Scientist: The site centres on a lysine, a positive charge on a helix amid hydrophobic neighbours. It belongs to our target, a carbonic anhydrase from the Parcubacteria group: MAHHCSTLVLHCIDFRFGKTIKEYLEGKGLLGDADIVAVAGGAKNIADPKFPSDTEFLLRQIDTSKQLHDIHHVVLMNHTDCGAYGGRAAFPDAAAERARLCADLRKAALVIQTYNPRLEVSLSLAVIDGETVRIEEIE

The starting binder is this nanobody: QVQLVETGGGLVQPGGSLRLSCTASGFISGILYETWYRQAPGKQRELVAVILTGNGNTNYTDSVRGRFTISRDNTKNMVYLQMNSLKPEDTAVYYCNVFSPDSWGQGTQVTVSS

Numbering is sequential along each chain, not by an antibody scheme. How does the binder sit?

Colleague: Every structure and effect on binding here comes from computation, not experiment. That lysine is the target's Lys107, met by the binder's Tyr33, Tyr37 and Leu47. The site is mostly helical, with the binder's CDR1 near Thr55 and Glu56, CDR2 against Leu110, Thr114 and Tyr115, and CDR3 by Asp48 and Pro52.

Scientist: Our edits are all in the binder. What does the first candidate, Phe99Arg in CDR3, do?

Colleague: It ranks lower than the starting sequence, which stays the parent. The phenylalanine ring rests on the target's Pro52, whereas arginine only grazes Pro49 and Pro52. It probably gives up a nonpolar contact without finding a partner for its charge.

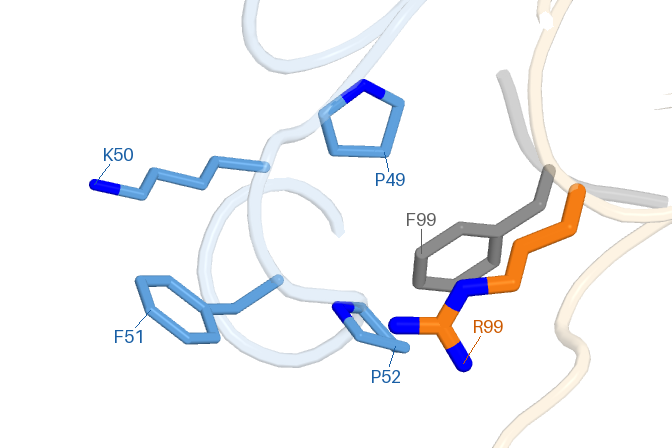
Phe99Arg near target Pro49 and Pro52, with the old side chain gray, the new one orange and target residues blue. These views use one predicted model apiece and draw its polar contacts as dashes; the text goes by what most predictions agree on, which may be fewer bonds.

Scientist: And Leu32Ile, in CDR1?

Colleague: That is predicted to stabilize the complex, and it becomes the parent sequence. Both isomers lie against the target's Thr55 and Glu56, but now the binder's neighbouring Tyr33 also reaches Thr55. Isoleucine branches closer to the backbone, which may settle the loop into a snugger fit.

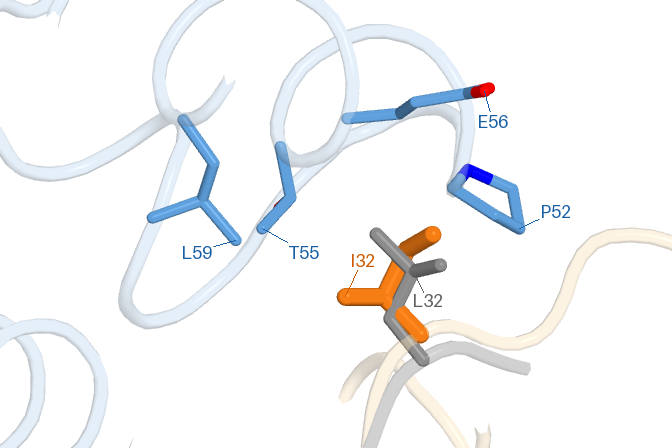
Leu32Ile beside target Thr55 and Glu56.

Scientist: How does Ser100Pro fare in CDR3?

Colleague: It ranks far lower, and we keep the parent. Serine hydrogen-bonds to the target's Asp48, while the proline candidate cannot be placed reliably on the target. Proline lacks both a hydroxyl and a backbone NH, and it restricts the loop's shape. Any of those could matter.

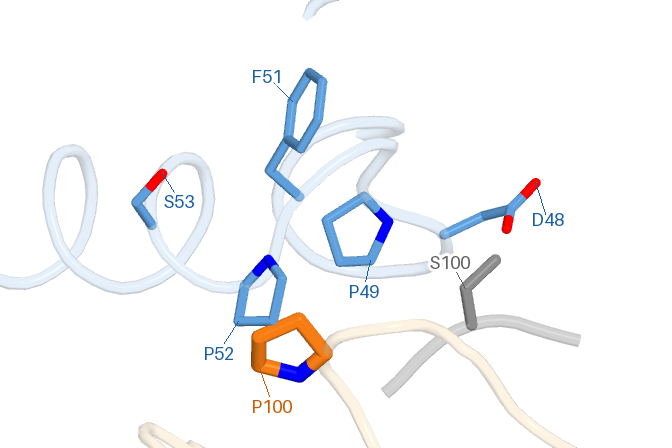
Ser100Pro laid onto the earlier design's pose, near target Asp48 and Pro49.

Scientist: What about two CDR1 edits together, Ile31Met/Tyr33Leu?

Colleague: The pair underperforms badly in silico and is dropped. In the parent, Ile31 just brushes the target's Pro52. Tyr33 does much more, hydrogen-bonding to the backbone of target Ile46 and Ala47 and lying against Thr55, Lys107 and Val111. The candidate has no dependable binding geometry. Losing the tyrosine is the likelier cause, though the pair can't establish that.

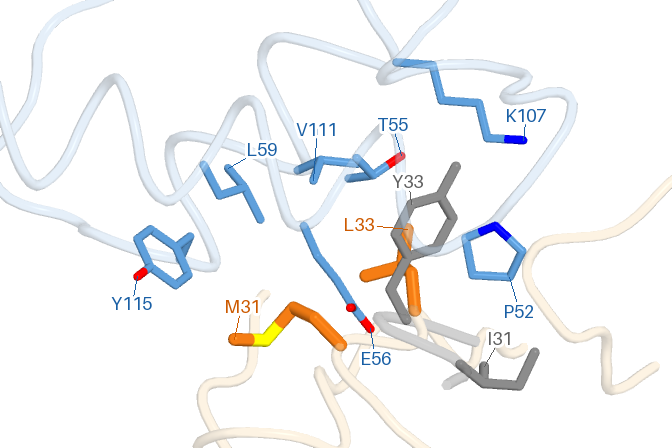
Ile31Met/Tyr33Leu with target Pro52, Thr55, Lys107 and Val111.

Scientist: Then what happens with Tyr33Ser alone?

Colleague: It is a much poorer predicted binder, so the parent stands. Again no trustworthy arrangement emerges. Serine keeps a hydroxyl, but is presumably too short to deliver it to the target backbone, and it has no ring to cover Lys107 and Val111.

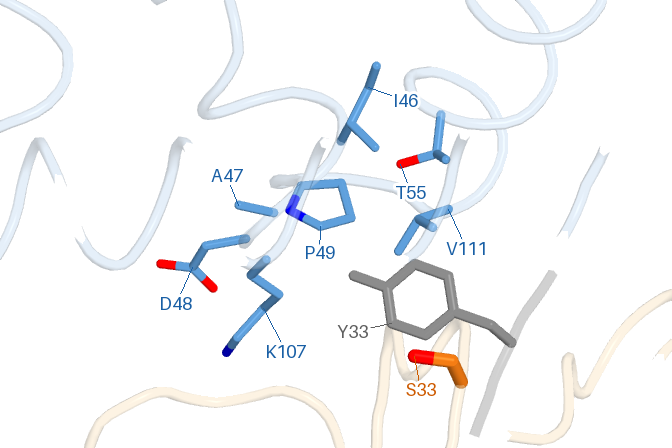
Tyr33Ser with target Ile46, Ala47, Lys107 and Val111.

Scientist: How about Gly30Phe/Asn59His, spanning CDR1 and CDR2?

Colleague: This is predicted to destabilize the complex severely, and neither edit is kept. The parent's Gly30 sits at the fringe of target Pro52, while its Asn59 contacts Leu110 and Thr114 and hydrogen-bonds to the latter. The candidate's placement is too uncertain to show new contacts. Either ring might crowd its surroundings, and we can't separate their effects.

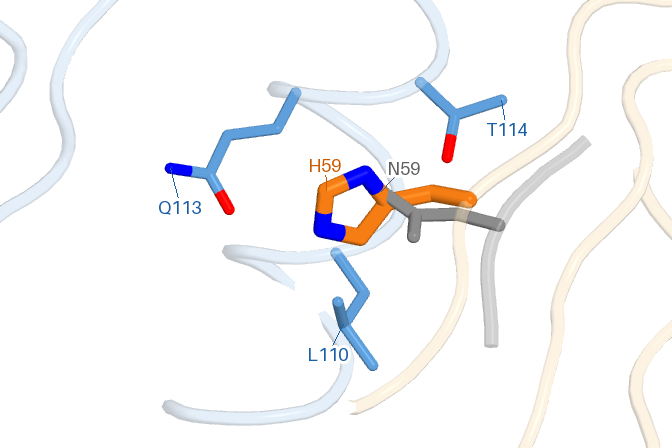
The Asn59His edit near target Leu110, Gln113 and Thr114.

Scientist: Back in CDR3, what does Ser100Gly do?

Colleague: It ranks about level with the parent, which we retain. The hydrogen bond to the target's Asp48 disappears, leaving only a faint contact. That bond therefore seems to contribute little, and the earlier proline result more likely reflects its ring than the missing hydroxyl.

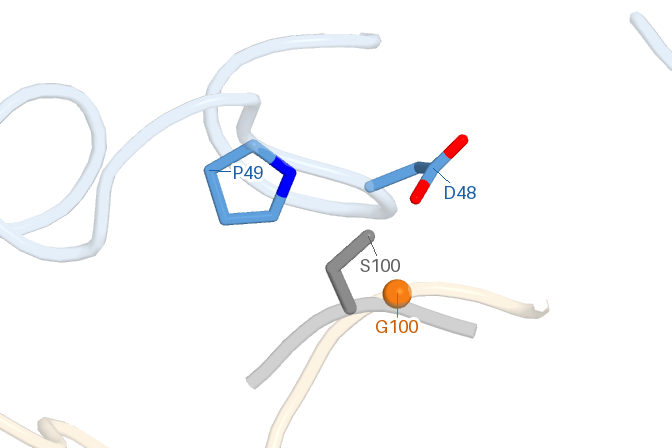
Ser100Gly beside target Asp48 and Pro49.

Scientist: And Tyr33Phe?

Colleague: It ranks far below the parent and is set aside. The ring still meets the target's Thr55, Lys107 and Val111, and it touches Ile46, but the hydrogen bonds to the Ile46 and Ala47 backbone are gone. Only a hydroxyl has been removed, so those bonds look central. With the serine result, this suggests the position needs both the hydroxyl and the ring that holds it in place.

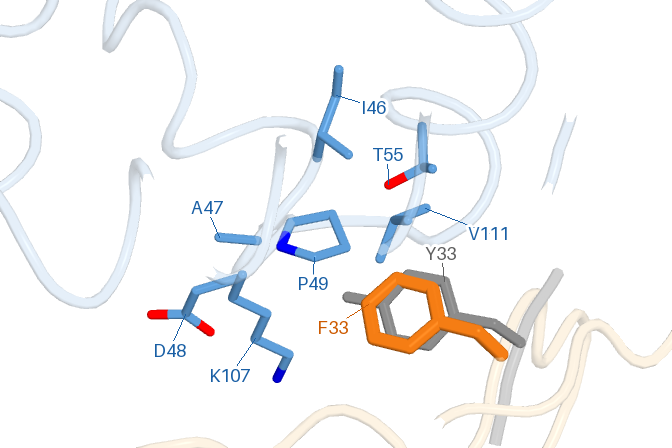
Tyr33Phe with target Ile46, Ala47, Thr55, Lys107 and Val111.

Scientist: What comes of Ile32Leu/Asn55Arg?

Colleague: A poorer predicted binder, so Ile32 and Asn55 stay. Leucine still lies against the target's Thr55 and Glu56, but the binder's Tyr33 loses its contact with that threonine. In CDR2, Asn55 skims target Tyr115, and arginine finds no lasting partner. Undoing the earlier isoleucine gain could account for the drop, which leaves arginine's own effect unclear.

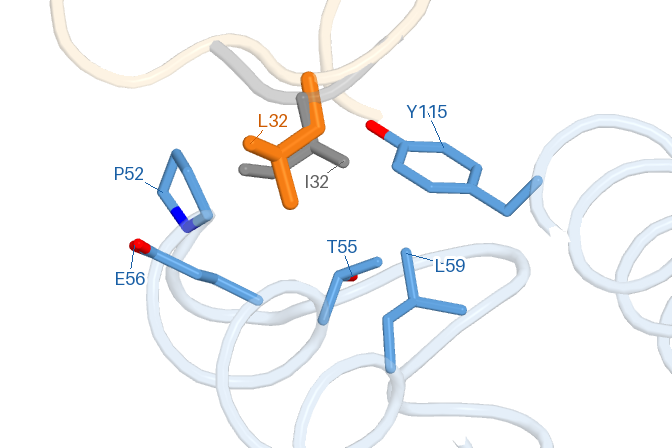
The Ile32Leu edit beside target Thr55 and Glu56.

Scientist: How does Thr58Ser/Phe99Gln compare?

Colleague: It outperforms the parent in silico, and both edits go forward. Position 58 in CDR2 hardly reaches the target's Thr114 with either side chain. Gln99 keeps phenylalanine's contact with Pro52, adds Pro49, hydrogen-bonds to Thr55 and makes a backbone hydrogen bond with Lys107. Meanwhile the binder's Asn57 lets go of Thr114, and Asn59 loses its hydrogen bond there. A neutral amide plausibly suits the partly polar surface around position 99, but neither edit appears alone, so the credit belongs to the pair.

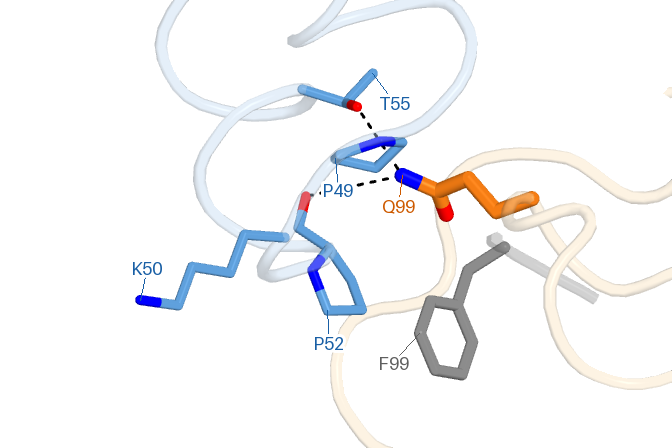
The Phe99Gln edit with target Pro49, Pro52 and Thr55.

Scientist: On that parent, what does Asn59Arg do?

Colleague: It ranks much lower and isn't carried forward. Arginine keeps asparagine's contacts with the target's Leu110 and Thr114, and adds Gln113, including a hydrogen bond to its backbone. The added contacts don't explain the loss. Perhaps a long, charged side chain is costly to hold against this stretch of helix.

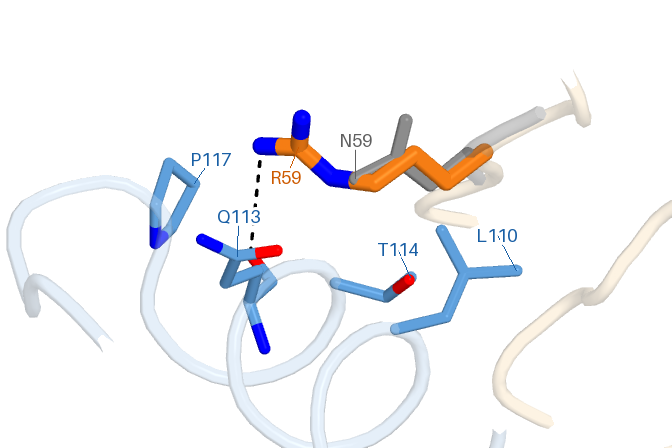
Asn59Arg against target Leu110, Gln113 and Thr114.

Scientist: What about Ser100Pro now that Gln99 is beside it?

Colleague: It underperforms the parent in silico, so serine stays. Proline trades the Asp48 hydrogen bond for contacts with the target's Pro49, Phe51 and Pro52. The binder's Ile32 gains Pro52, and Asn57 regains Thr114. However, Gln99 loses Pro52 and its hydrogen bond to Thr55, and Pro101 leaves Asp48. The rigid ring seems to pull its CDR3 neighbours out of position.

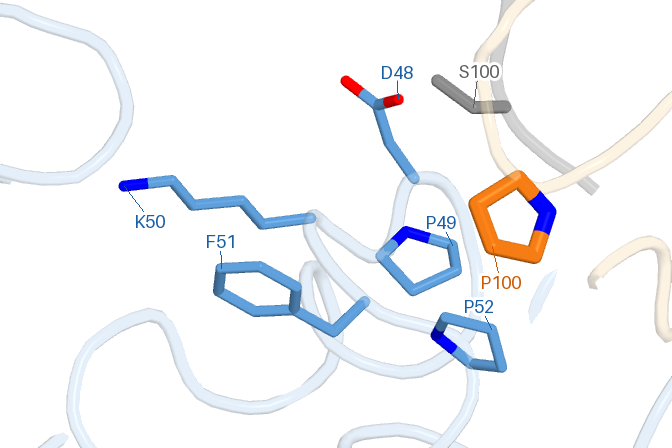
Ser100Pro with target Asp48, Pro49, Phe51 and Pro52.

Scientist: And Asn59Gln?

Colleague: It is predicted to destabilize the complex, and Asn59 remains. Both amides contact the target's Leu110 and Thr114, so the contacts offer no explanation. Glutamine is one methylene longer, and together with the arginine result, that hints at a preference for a compact side chain.

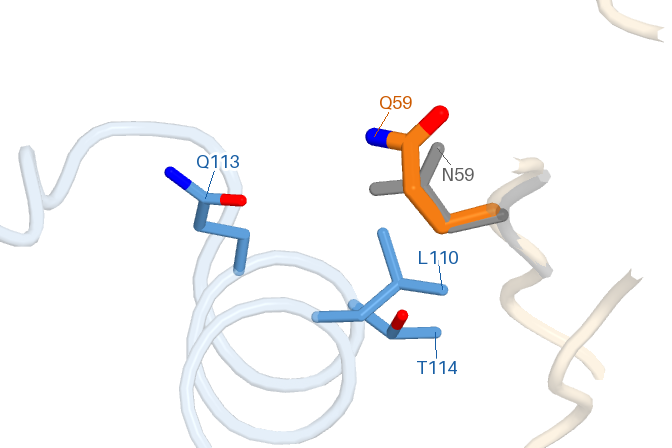
Asn59Gln against target Leu110 and Thr114.

Scientist: Also in CDR2, how does Leu52Tyr do?

Colleague: That candidate is a far poorer predicted binder, and the parent is unchanged. Leucine touches both Thr114 and Tyr115 of the target, whereas tyrosine keeps only Tyr115. The binder's Asn57 recovers its contact and hydrogen bond with Thr114, evidently without compensating. A long, flat ring probably fits this spot less well than a branched aliphatic group.

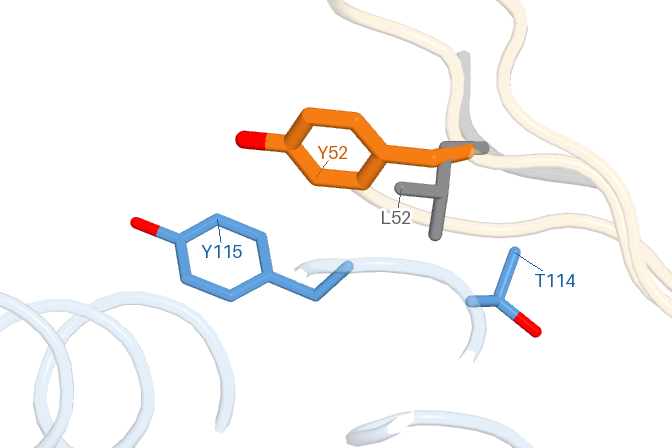
Leu52Tyr beside target Thr114 and Tyr115.

Scientist: What is the effect of Pro101Arg in CDR3?

Colleague: It ranks higher and becomes the parent sequence. Proline simply rests on the target's Asp48. Arginine keeps that contact, adds a backbone hydrogen bond with Asp48 and forms a salt bridge with target Asp104. The binder's Tyr33 also gains a hydrogen bond to Lys107. The new side chain lies against the target's Arg100, a like charge, but the favourable interactions appear to outweigh that. Unlike the arginines at binder positions 55, 59 and 99, this one has an acidic partner.

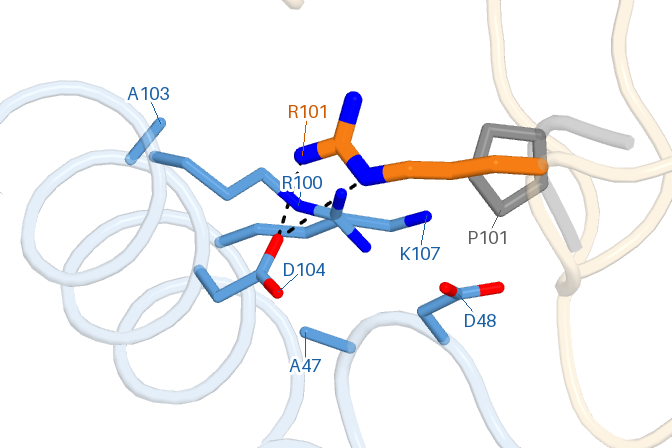
Pro101Arg among target Asp48, Arg100 and Asp104.

Scientist: With Arg101 in place, how does Ser100Pro fare?

Colleague: It ranks lower, so we keep Ser100. In this parent, serine only brushes the target's Asp48 and Pro49, and proline sits against Pro49, Phe51 and Pro52. The binder's Ile32 gains Pro52 and Asn57 gains Thr114, but Ile31 and Gln99 both lose Pro52, and Tyr33 loses its hydrogen bond to Lys107. Once more, proline's own contacts seem to come at the expense of other residues.

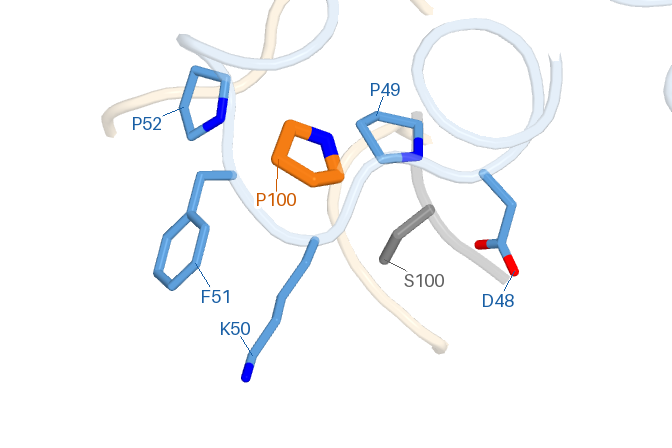
Ser100Pro near target Pro49, Phe51 and Pro52.

Scientist: Which design is best overall?

Colleague: The one carrying Leu32Ile/Thr58Ser/Phe99Gln/Pro101Arg. It is a far better predicted binder than the start, and its interface is modelled with confidence. Its sequence is: QVQLVETGGGLVQPGGSLRLSCTASGFISGIIYETWYRQAPGKQRELVAVILTGNGNSNYTDSVRGRFTISRDNTKNMVYLQMNSLKPEDTAVYYCNVQSRDSWGQGTQVTVSS

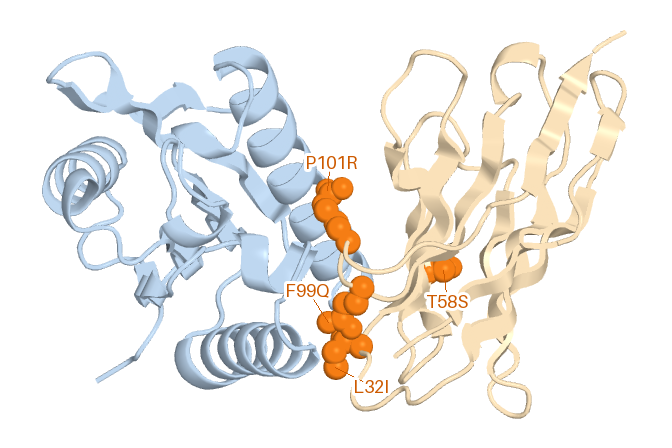
The whole final complex, with the target pale blue, the binder pale orange and side chains that differ from the start as orange spheres.

Scientist: So what does this target want from a binder?

Colleague: Above all, the predictions favor tyrosine at binder position 33, with its ring against target Lys107 and Val111 and its hydroxyl within reach of the Ile46 and Ala47 backbone. Framework Tyr37 and Leu47 also contact Lys107, though no edit tests them. The predictions prefer isoleucine at 32 against Thr55 and Glu56, and leucine at 52 with a compact asparagine at 59 along the helix bearing Thr114. In CDR3 they favor arginine at 101, pairing with target Asp104, and glutamine at 99, with the caveat that it arrives alongside Ser58. Binder position 100 accepts serine or glycine.

They argue against proline at 100, losing either the ring or the hydroxyl at 33, larger side chains at 52 and 59, and arginine where no acidic residue meets it.